# Mutating a minibinder against an octopus gag domain protein

The target was a retrotransposon gag domain-containing protein from Octopus, possibly a single domain of it.

Target sequence: MRESEIASPVAVQMNLDLTMNLDADDVVETFKKFKQKIPERFNCRRKVSYILLWMGEKGLDLFNSWDMSESDFSNPDTLLEKCERYQEPRSNHRIHRYEFQGLKQDPQETINNFLSRLKNVAEKCRFKDKDERIVDQLIWGCAHKEVQKSLIGKDALQLIEAVDTARVFEAITKQMTSPFKQKQ

Starting binder sequence: SEERLETFREDFQDLQSFTRLFRRQYRRIARRSGSSGASSPRARRLLRSFLRVHSFLFRDMLDEFLSQ

Structure prediction before any mutation:
């Protein structure tokens, strides 16, 4: 038997790719991915220990700041909950959804520009039905109350219909507010 | 048995990998802290936490290997 012919180590890969990024968008999914790599034969204390060491320097700092008790060392679900709470206000899609809900048409902004802003932020929100959410926010954020009144009661409203309606009212409003008291 | 020895060897390789990872991180901490980073309160706290977790792992491995 020759020891030099052992192919590769079977150990967990301990490079930077295995260290959890606690500032990443998907730390909960990353945590679950690492947890799935832990052998089922491990007791809970060993699982917690692997997870803590995979969290690296930053994770050990956070672990110390959490002031976890000896009994907390034995519960990997406690670690998952703390990671979830740490990440929850940092989630990019939750931040973008909050941003989306606050989007309103600026007084000088055309409907086309407002729609572009809605579409850009919506791409980052991971909505199940993106067009429906854009229509809802177009109606509620629109600067023209007449657009809101015209659209809020419509049942199966498509995005193109909502946009076309808003453009019509925008054009009418420009004609009515153009100063035109100049003779000619 | 050979199965038990192989399991212990694999688990010990994991411990060695964790040690190598921590040594690299600890060296970076020492450099960021200047001339005596290893003696800083943060560096000592991190080392203590690493040793605590690493000792639990090694003890658990030994208990499993030695039990019948």
């Amino acid at each position: 038997m020759r020891e030099s012919e052992i192919a590769s180590p079977v150990a967990v890969q301990m490079n930077l790719d295995l260290t959890m990024n606690l500032d990443a968008d998907d730390v909960v999914e990353t945590f679950k991915k690492f947890k799935q790599k832990i052998p089922e034969r491990f007791n809970c204390r060993r699982k917690v220990s692997y997870i803590l060491l995979w969290m690296g320097e930053k994770g050990l700092d956070l672990f110390n700041s959490w002031d976890m008790s000896e009994s907390d060392f034995s519960n990997p679900d406690t670690l998952l909950e703390k990671c979830e709470r740490y990440q929850e206000p940092r989630s990019n899609h939750r931040i973008h959804r909050y941003e989306f809900q606050g989007l309103k048409q600026d007084p000088q902004e055309t409907i086309n520009n407002f729609l572009s802003r809605l579409k850009n932020v919506a791409e980052k929100c991971r909505f199940k039905d993106k067009d429906e959410r854009i229509v809802d926010q177009l109606i509620w954020g629109c600067a023209h109350k007449e657009v809101q009144k015209s659209l809020i009661g419509k049942d199966a409203l498509q995005l193109i219909e909502a946009v076309d309606t808003a453009r019509v009212f925008e054009a009418i409003t420009k004609q009515m507010t153009s100063p035109f008291k100049q003779k000619q | 048995s050979e199965e038990r020895l192989e399991t212990f060897r694999e688990d010990f390789q994991d411990l060695q990998s964790f040690t190598r990872l921590f040594r690299r991180q600890y060296r970076r901490i020492a450099r960021r802290s200047g001339s005596s980073g290893a003696s800083s309160p943060r560096a000592r706290r991190l080392l203590r936490s690493f040793l605590r977790v690493h000792s639990f792992l090694f003890r658990d491995m030994l208990d499993e290997f030695l039990s019948q």

Every structure and effect reported here came from a computational model's assessment of the interface, and none was measured.

## R42->K

R42->K, in the binder's second helix, was computed to be unfavorable and was dropped. Arginine formed salt bridges with target E57 and D61, whereas lysine reached only E57. The broad guanidinium group was probably better suited to spanning both carboxylates.

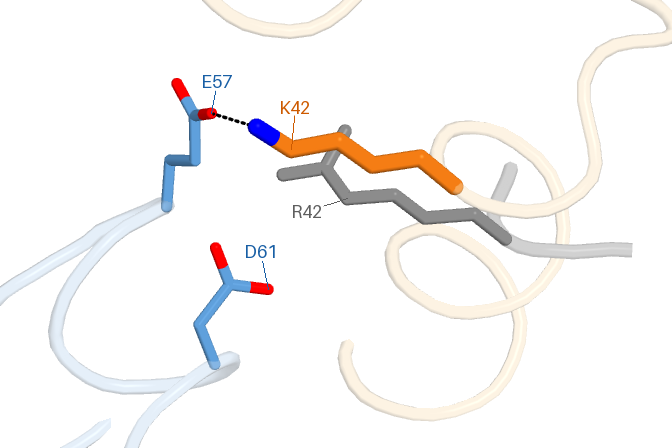
R42->K, with the old side chain gray, the new one orange, and target E57 and D61 blue. Only one of the repeated predictions is pictured each time, with dashes for its possible hydrogen bonds; the text counts only contacts that most of the models share.

## D14->T + F22->W

The first-helix pair D14->T + F22->W was computed to be unfavorable, leaving the parent unchanged. Threonine kept the packing against target Y50 and added M14, but lost aspartate's hydrogen bond to Y50. Tryptophan only grazed target L60, on which phenylalanine had rested. Either loss could have contributed.

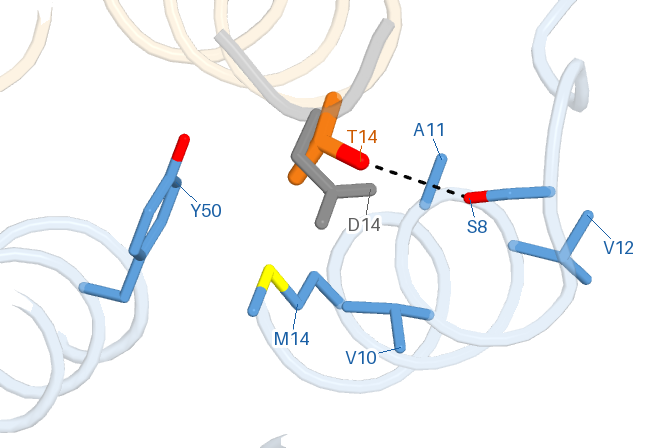
D14->T beside target S8, V10, A11, V12, M14 and Y50.

## R42->L + L46->M + D60->G

Combining R42->L + L46->M + D60->G in the second helix was computed to be strongly unfavorable. The variant could not be placed reliably and was discarded. It removed the charges that had paired with target E57, D61 and R46, a plausible cause, and also replaced the leucine lying against target L60.

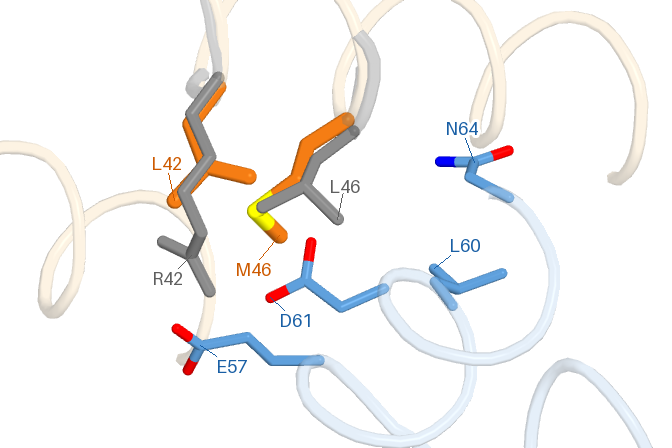
L46->M and R42->L, laid onto the parent's pose, near target E57, L60, D61 and N64.

## D11->W + R32->N

For D11->W + R32->N, in the first helix, the computed effect was strongly unfavorable, and the parent stayed. Binder D11 had paired with target R41 and R46, and binder R32 with target E57. Neutral replacements could not form those salt bridges, perhaps explaining why no dependable pose emerged.

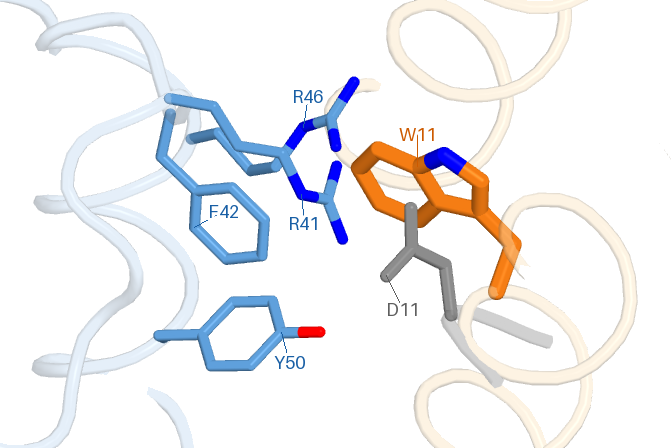
D11->W, laid onto the parent's pose, near target R41, F42, R46 and Y50.

## E10->Y + Q25->E + R45->K

E10->Y + Q25->E + R45->K was computed to be highly unfavorable and was rejected, its placement uncertain. Binder E10 and R45 had made little contact, while Q25 lay against target G56 and E57 and hydrogen-bonded to the E57 backbone. A new carboxylate there may have been repelled, although this mutation was not tested alone.

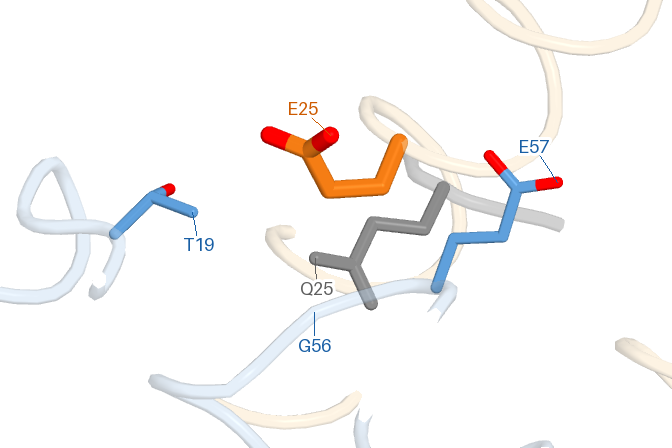
Q25->E beside target T19, G56 and E57.

## L57->Y

In the second helix, L57->Y was computed to be unfavorable and was not kept. Leucine had nestled against target R46, S49 and Y50. Tyrosine lost Y50 and the binder shifted, breaking its D14 hydrogen bond to that residue. The ring was possibly too bulky for the site.

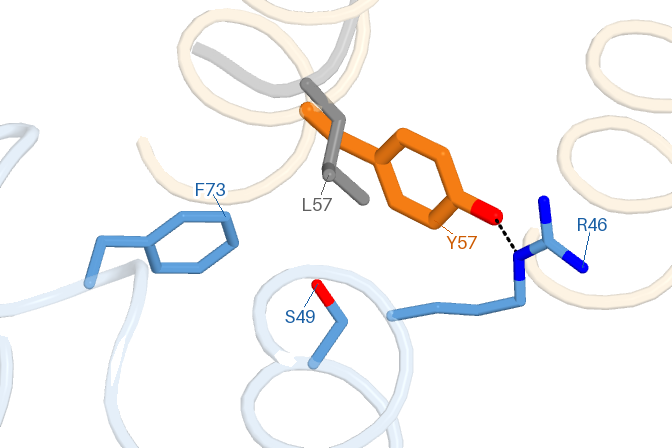
L57->Y, with the old binder laid onto the new pose, near target R46, S49 and F73.

## D11->E + F18->M + V53->A

The variant D11->E + F18->M + V53->A was computed to be strongly unfavorable and was set aside without a trustworthy pose. It lengthened a salt-bridging acid, removed the ring covering target Y50, L53 and W54, and trimmed the valine against target S49 and L53. Reduced hydrophobic packing was one likely factor.

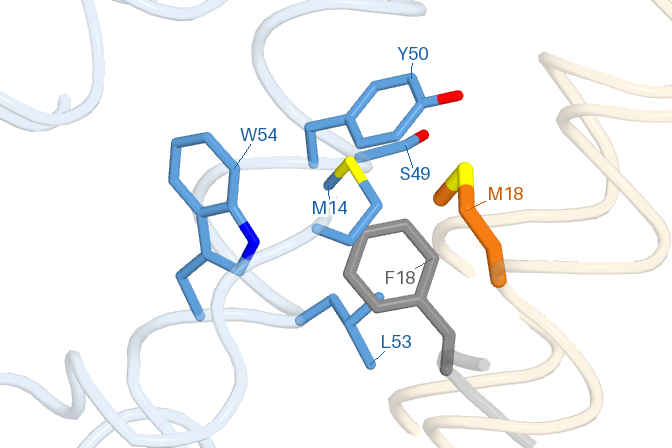
F18->M among target M14, S49, Y50, L53 and W54.

## F22->W

On its own, F22->W was computed to be favorable, and the variant became the parent. Phenylalanine had touched target L60, whereas the larger indole reached target loop residues M20 and L22. The pose shifted, moving binder D14 from target Y50 to Q13 and M14. The result also implicated D14->T in the earlier pair's poor showing.

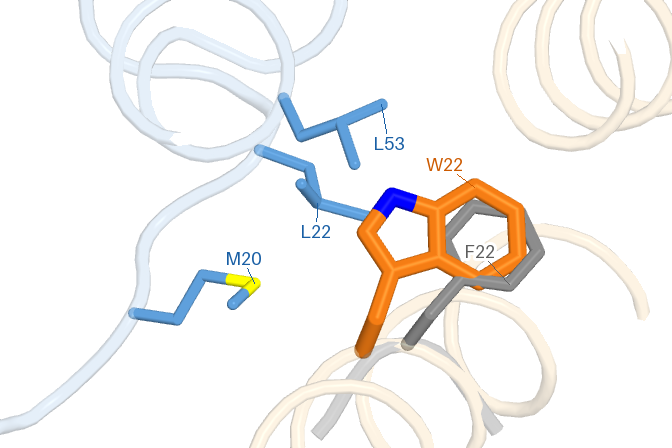
F22->W, with the old binder laid onto the new pose, near target M20, L22 and L53.

## S49->A + V53->I + D60->S

Together, the second-helix mutations S49->A + V53->I + D60->S were computed to be favorable and were carried forward. Alanine kept target L60 and added F63, while isoleucine extended valine's contacts with target S49 and L53 to L52, F63 and F73. Serine retained a hydrogen bond to target N43 but traded the R46 salt bridge for packing against R45.

The binder moved again, returning its W22 to target L60. Fuller coverage of the hydrophobic patch plausibly helped, though no single mutation could be credited.

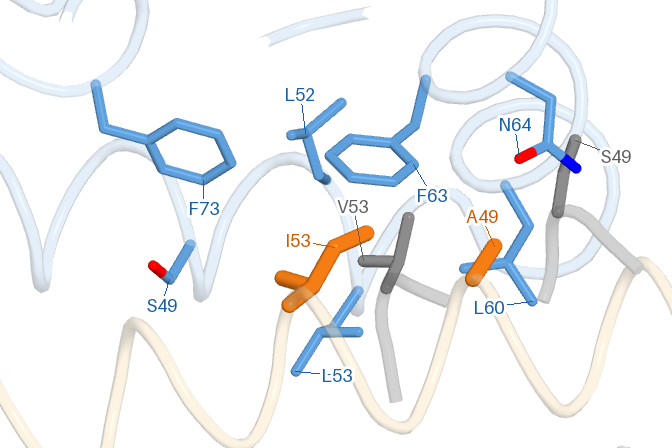
V53->I and S49->A among target S49, L52, L53, L60, F63, N64 and F73.

## D14->T + F56->I

With D14->T + F56->I, one mutation in each helix, the computed effect was favorable, giving a new parent. Binder D14 had by then moved onto target P9, V10 and A11; threonine kept the latter two and hydrogen-bonded to S8. Isoleucine preserved phenylalanine's contacts with target E70 and F73 and exchanged F63 for R45. Threonine may have suited the shifted pose, or isoleucine may have supplied the gain.

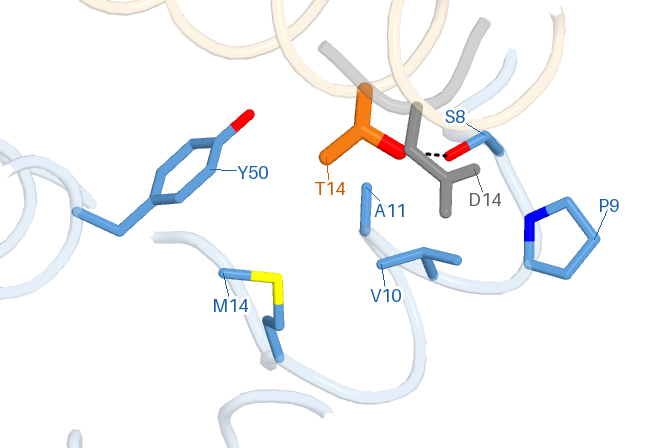
D14->T beside target S8, P9, V10, A11, M14 and Y50.

## R20->W + S60->V

R20->W + S60->V was computed to be unfavorable and went no further. Binder position 20 made no lasting contact in either form. Valine touched target R46 in addition to serine's partner R45, so the local contacts did not explain the decline.

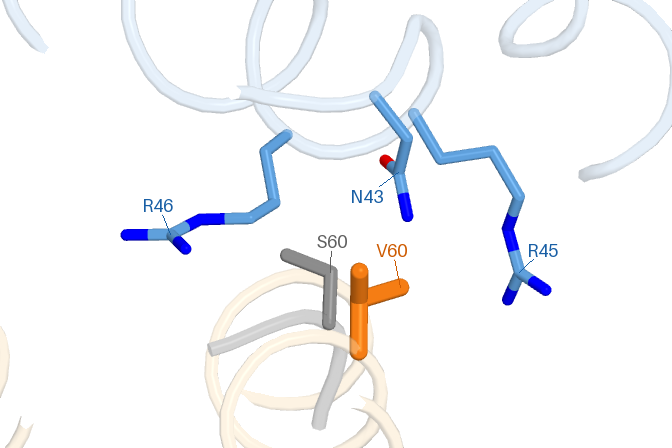
S60->V beside target N43, R45 and R46.

## E64->D

Near the end of the second helix, E64->D was computed to be roughly neutral, and the parent was retained. The shorter acid kept the salt bridge to target R46 and added a hydrogen bond to N43. Charge seemed to matter more than length here.

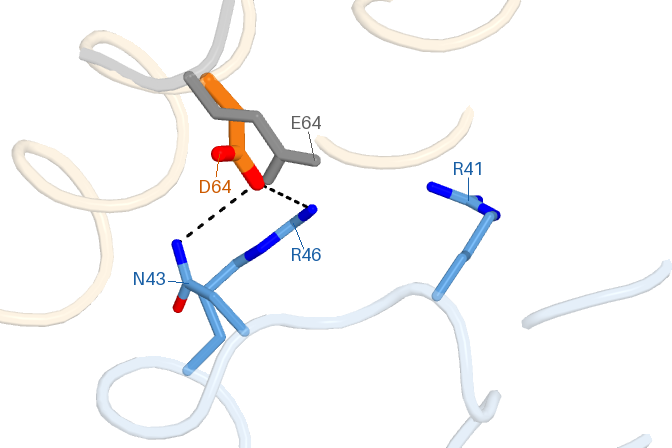
E64->D beside target R41, N43 and R46.

## E10->I + L57->F

The computed effect of E10->I + L57->F was unfavorable, so neither was adopted. Isoleucine lost glutamate's glancing contact with the target's S8 to V10 stretch. Phenylalanine kept leucine's partners and added target F42, but binder M61 lost target R46. As with tyrosine, a ring at binder position 57 may have disturbed the surrounding fit.

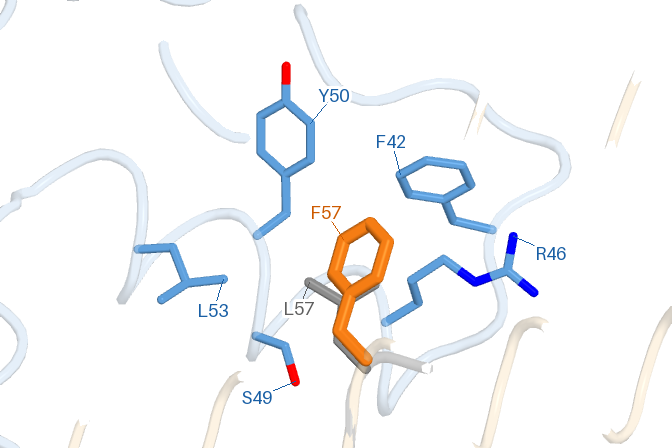
L57->F among target F42, R46, S49, Y50 and L53.

## F50->L + I53->V

F50->L + I53->V, in the second helix, was computed to make little difference, and the parent stood. Leucine touched target L60 instead of L53, and valine lost target L52 but held F63 and F73. Binder W22 gained contacts with target L53 and G56, possibly compensating for the smaller side chains.

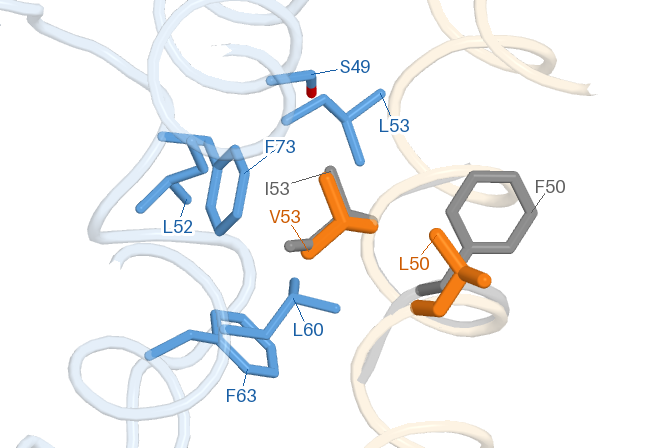
I53->V and F50->L among target S49, L52, L53, L60, F63 and F73.

## E10->D + L46->F + R52->I

Introducing E10->D + L46->F + R52->I was computed to be unfavorable, and the variant was dropped. Aspartate made no stable contact, and phenylalanine added target D61 to leucine's partners E57 and L60. Isoleucine stayed against target F63 but lost arginine's hydrogen bond to the M68 backbone. That loss, or a ring beside the acids, may have been responsible.

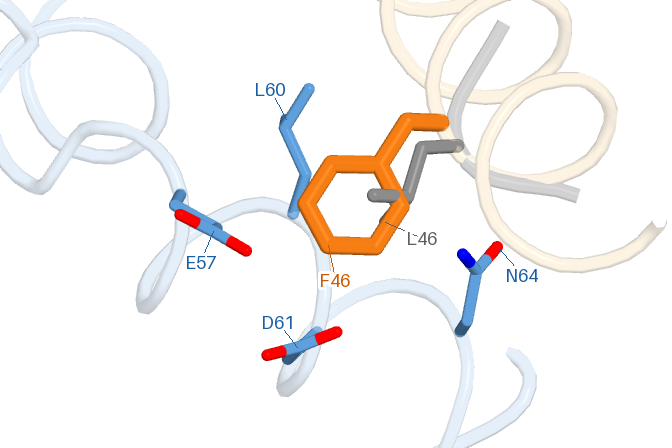
L46->F beside target E57, L60, D61 and N64.

## R42->S + S60->D

R42->S + S60->D was computed to be strongly unfavorable and was rejected. Serine gave up arginine's salt bridges to target E57 and D61. Aspartate engaged target N43 and R46, but binder R59 lost its pairing with target E70. Given the earlier lysine result, removing binder R42 was the likelier cause, though it was not isolated here.

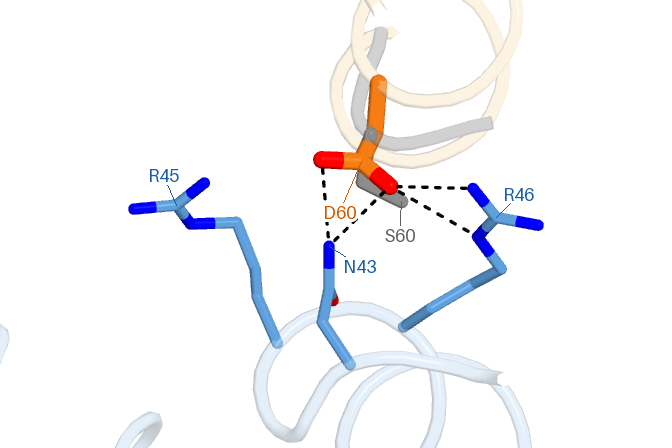
S60->D beside target N43, R45 and R46.

## L15->E + L46->K + R59->H

L15->E + L46->K + R59->H was computed to be highly unfavorable, so the parent remained. Glutamate, like leucine, merely brushed target Y50. Lysine paired with target E57 and D61 while binder R42 lost its bridge to E57, suggesting competition for the same acids. Histidine forfeited the salt bridge to target E70, another possible cost.

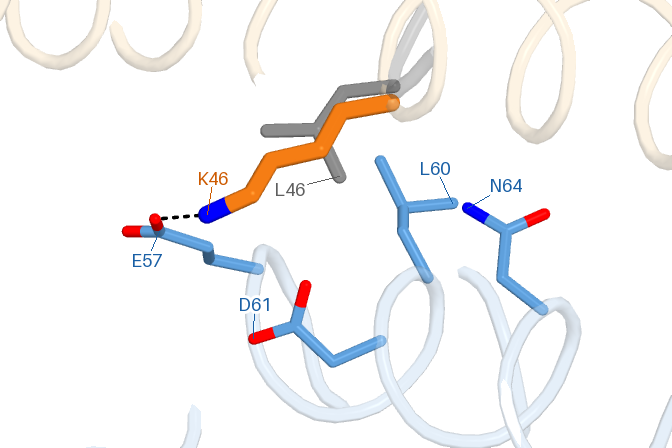
L46->K beside target E57, L60, D61 and N64.

## I56->Q

The single second-helix mutation I56->Q was computed to be strongly unfavorable and was discarded. Glutamine still touched target R45 and F73 and hydrogen-bonded to S49, but lost E70. The new bond apparently did not repay placing a polar amide where a hydrophobic side chain had packed.

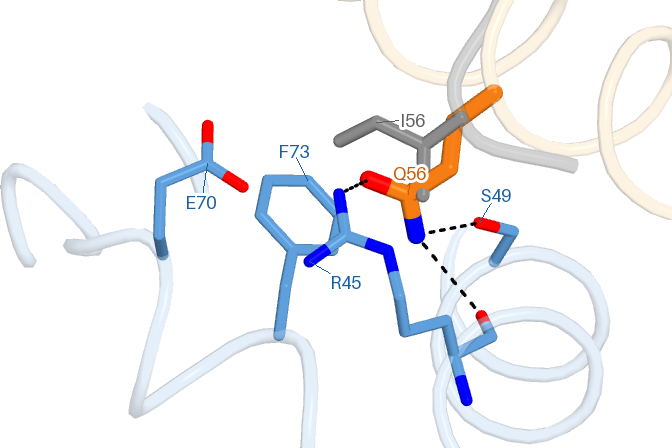
I56->Q among target R45, S49, E70 and F73.

## The resulting design and the target's preferences

The best design carried D14->T + F22->W + S49->A + V53->I + F56->I + D60->S. It was computed to be far more favorable than the start, with a confidently predicted interface.

Final binder sequence: SEERLETFREDFQTLQSFTRLWRRQYRRIARRSGSSGASSPRARRLLRAFLRIHSILFRSMLDEFLSQ

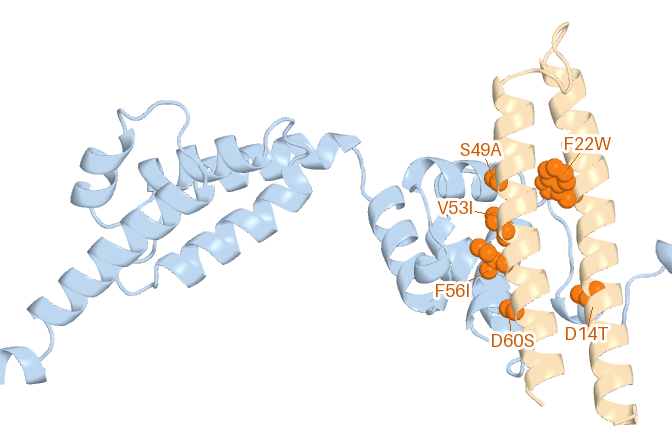
The whole final complex, with the target pale blue, the binder pale orange, and side chains that differ from the start as orange spheres.

The predictions favored a hydrophobic center built from both binder helices. In the first, aromatic F18 covered target Y50, L53 and W54, and tryptophan was preferred to phenylalanine at position 22. In the second, a small A49, isoleucine or valine at 53, and a nonpolar I56 covered the target patch around L60, F63 and F73, while binder L57 fitted against target R46, S49 and Y50.

Around that center, the predictions favored complementary charges: binder R32 and especially R42 facing the target's E57 and D61 patch, binder R59 facing target E70, and acids at binder 11 and 64 facing the target's R41 and R46 patch. They argued against a ring at binder 57, glutamine at 56, and replacing R42. An added hydrogen bond or salt bridge was no assurance of better predicted binding when existing contacts were lost along with it.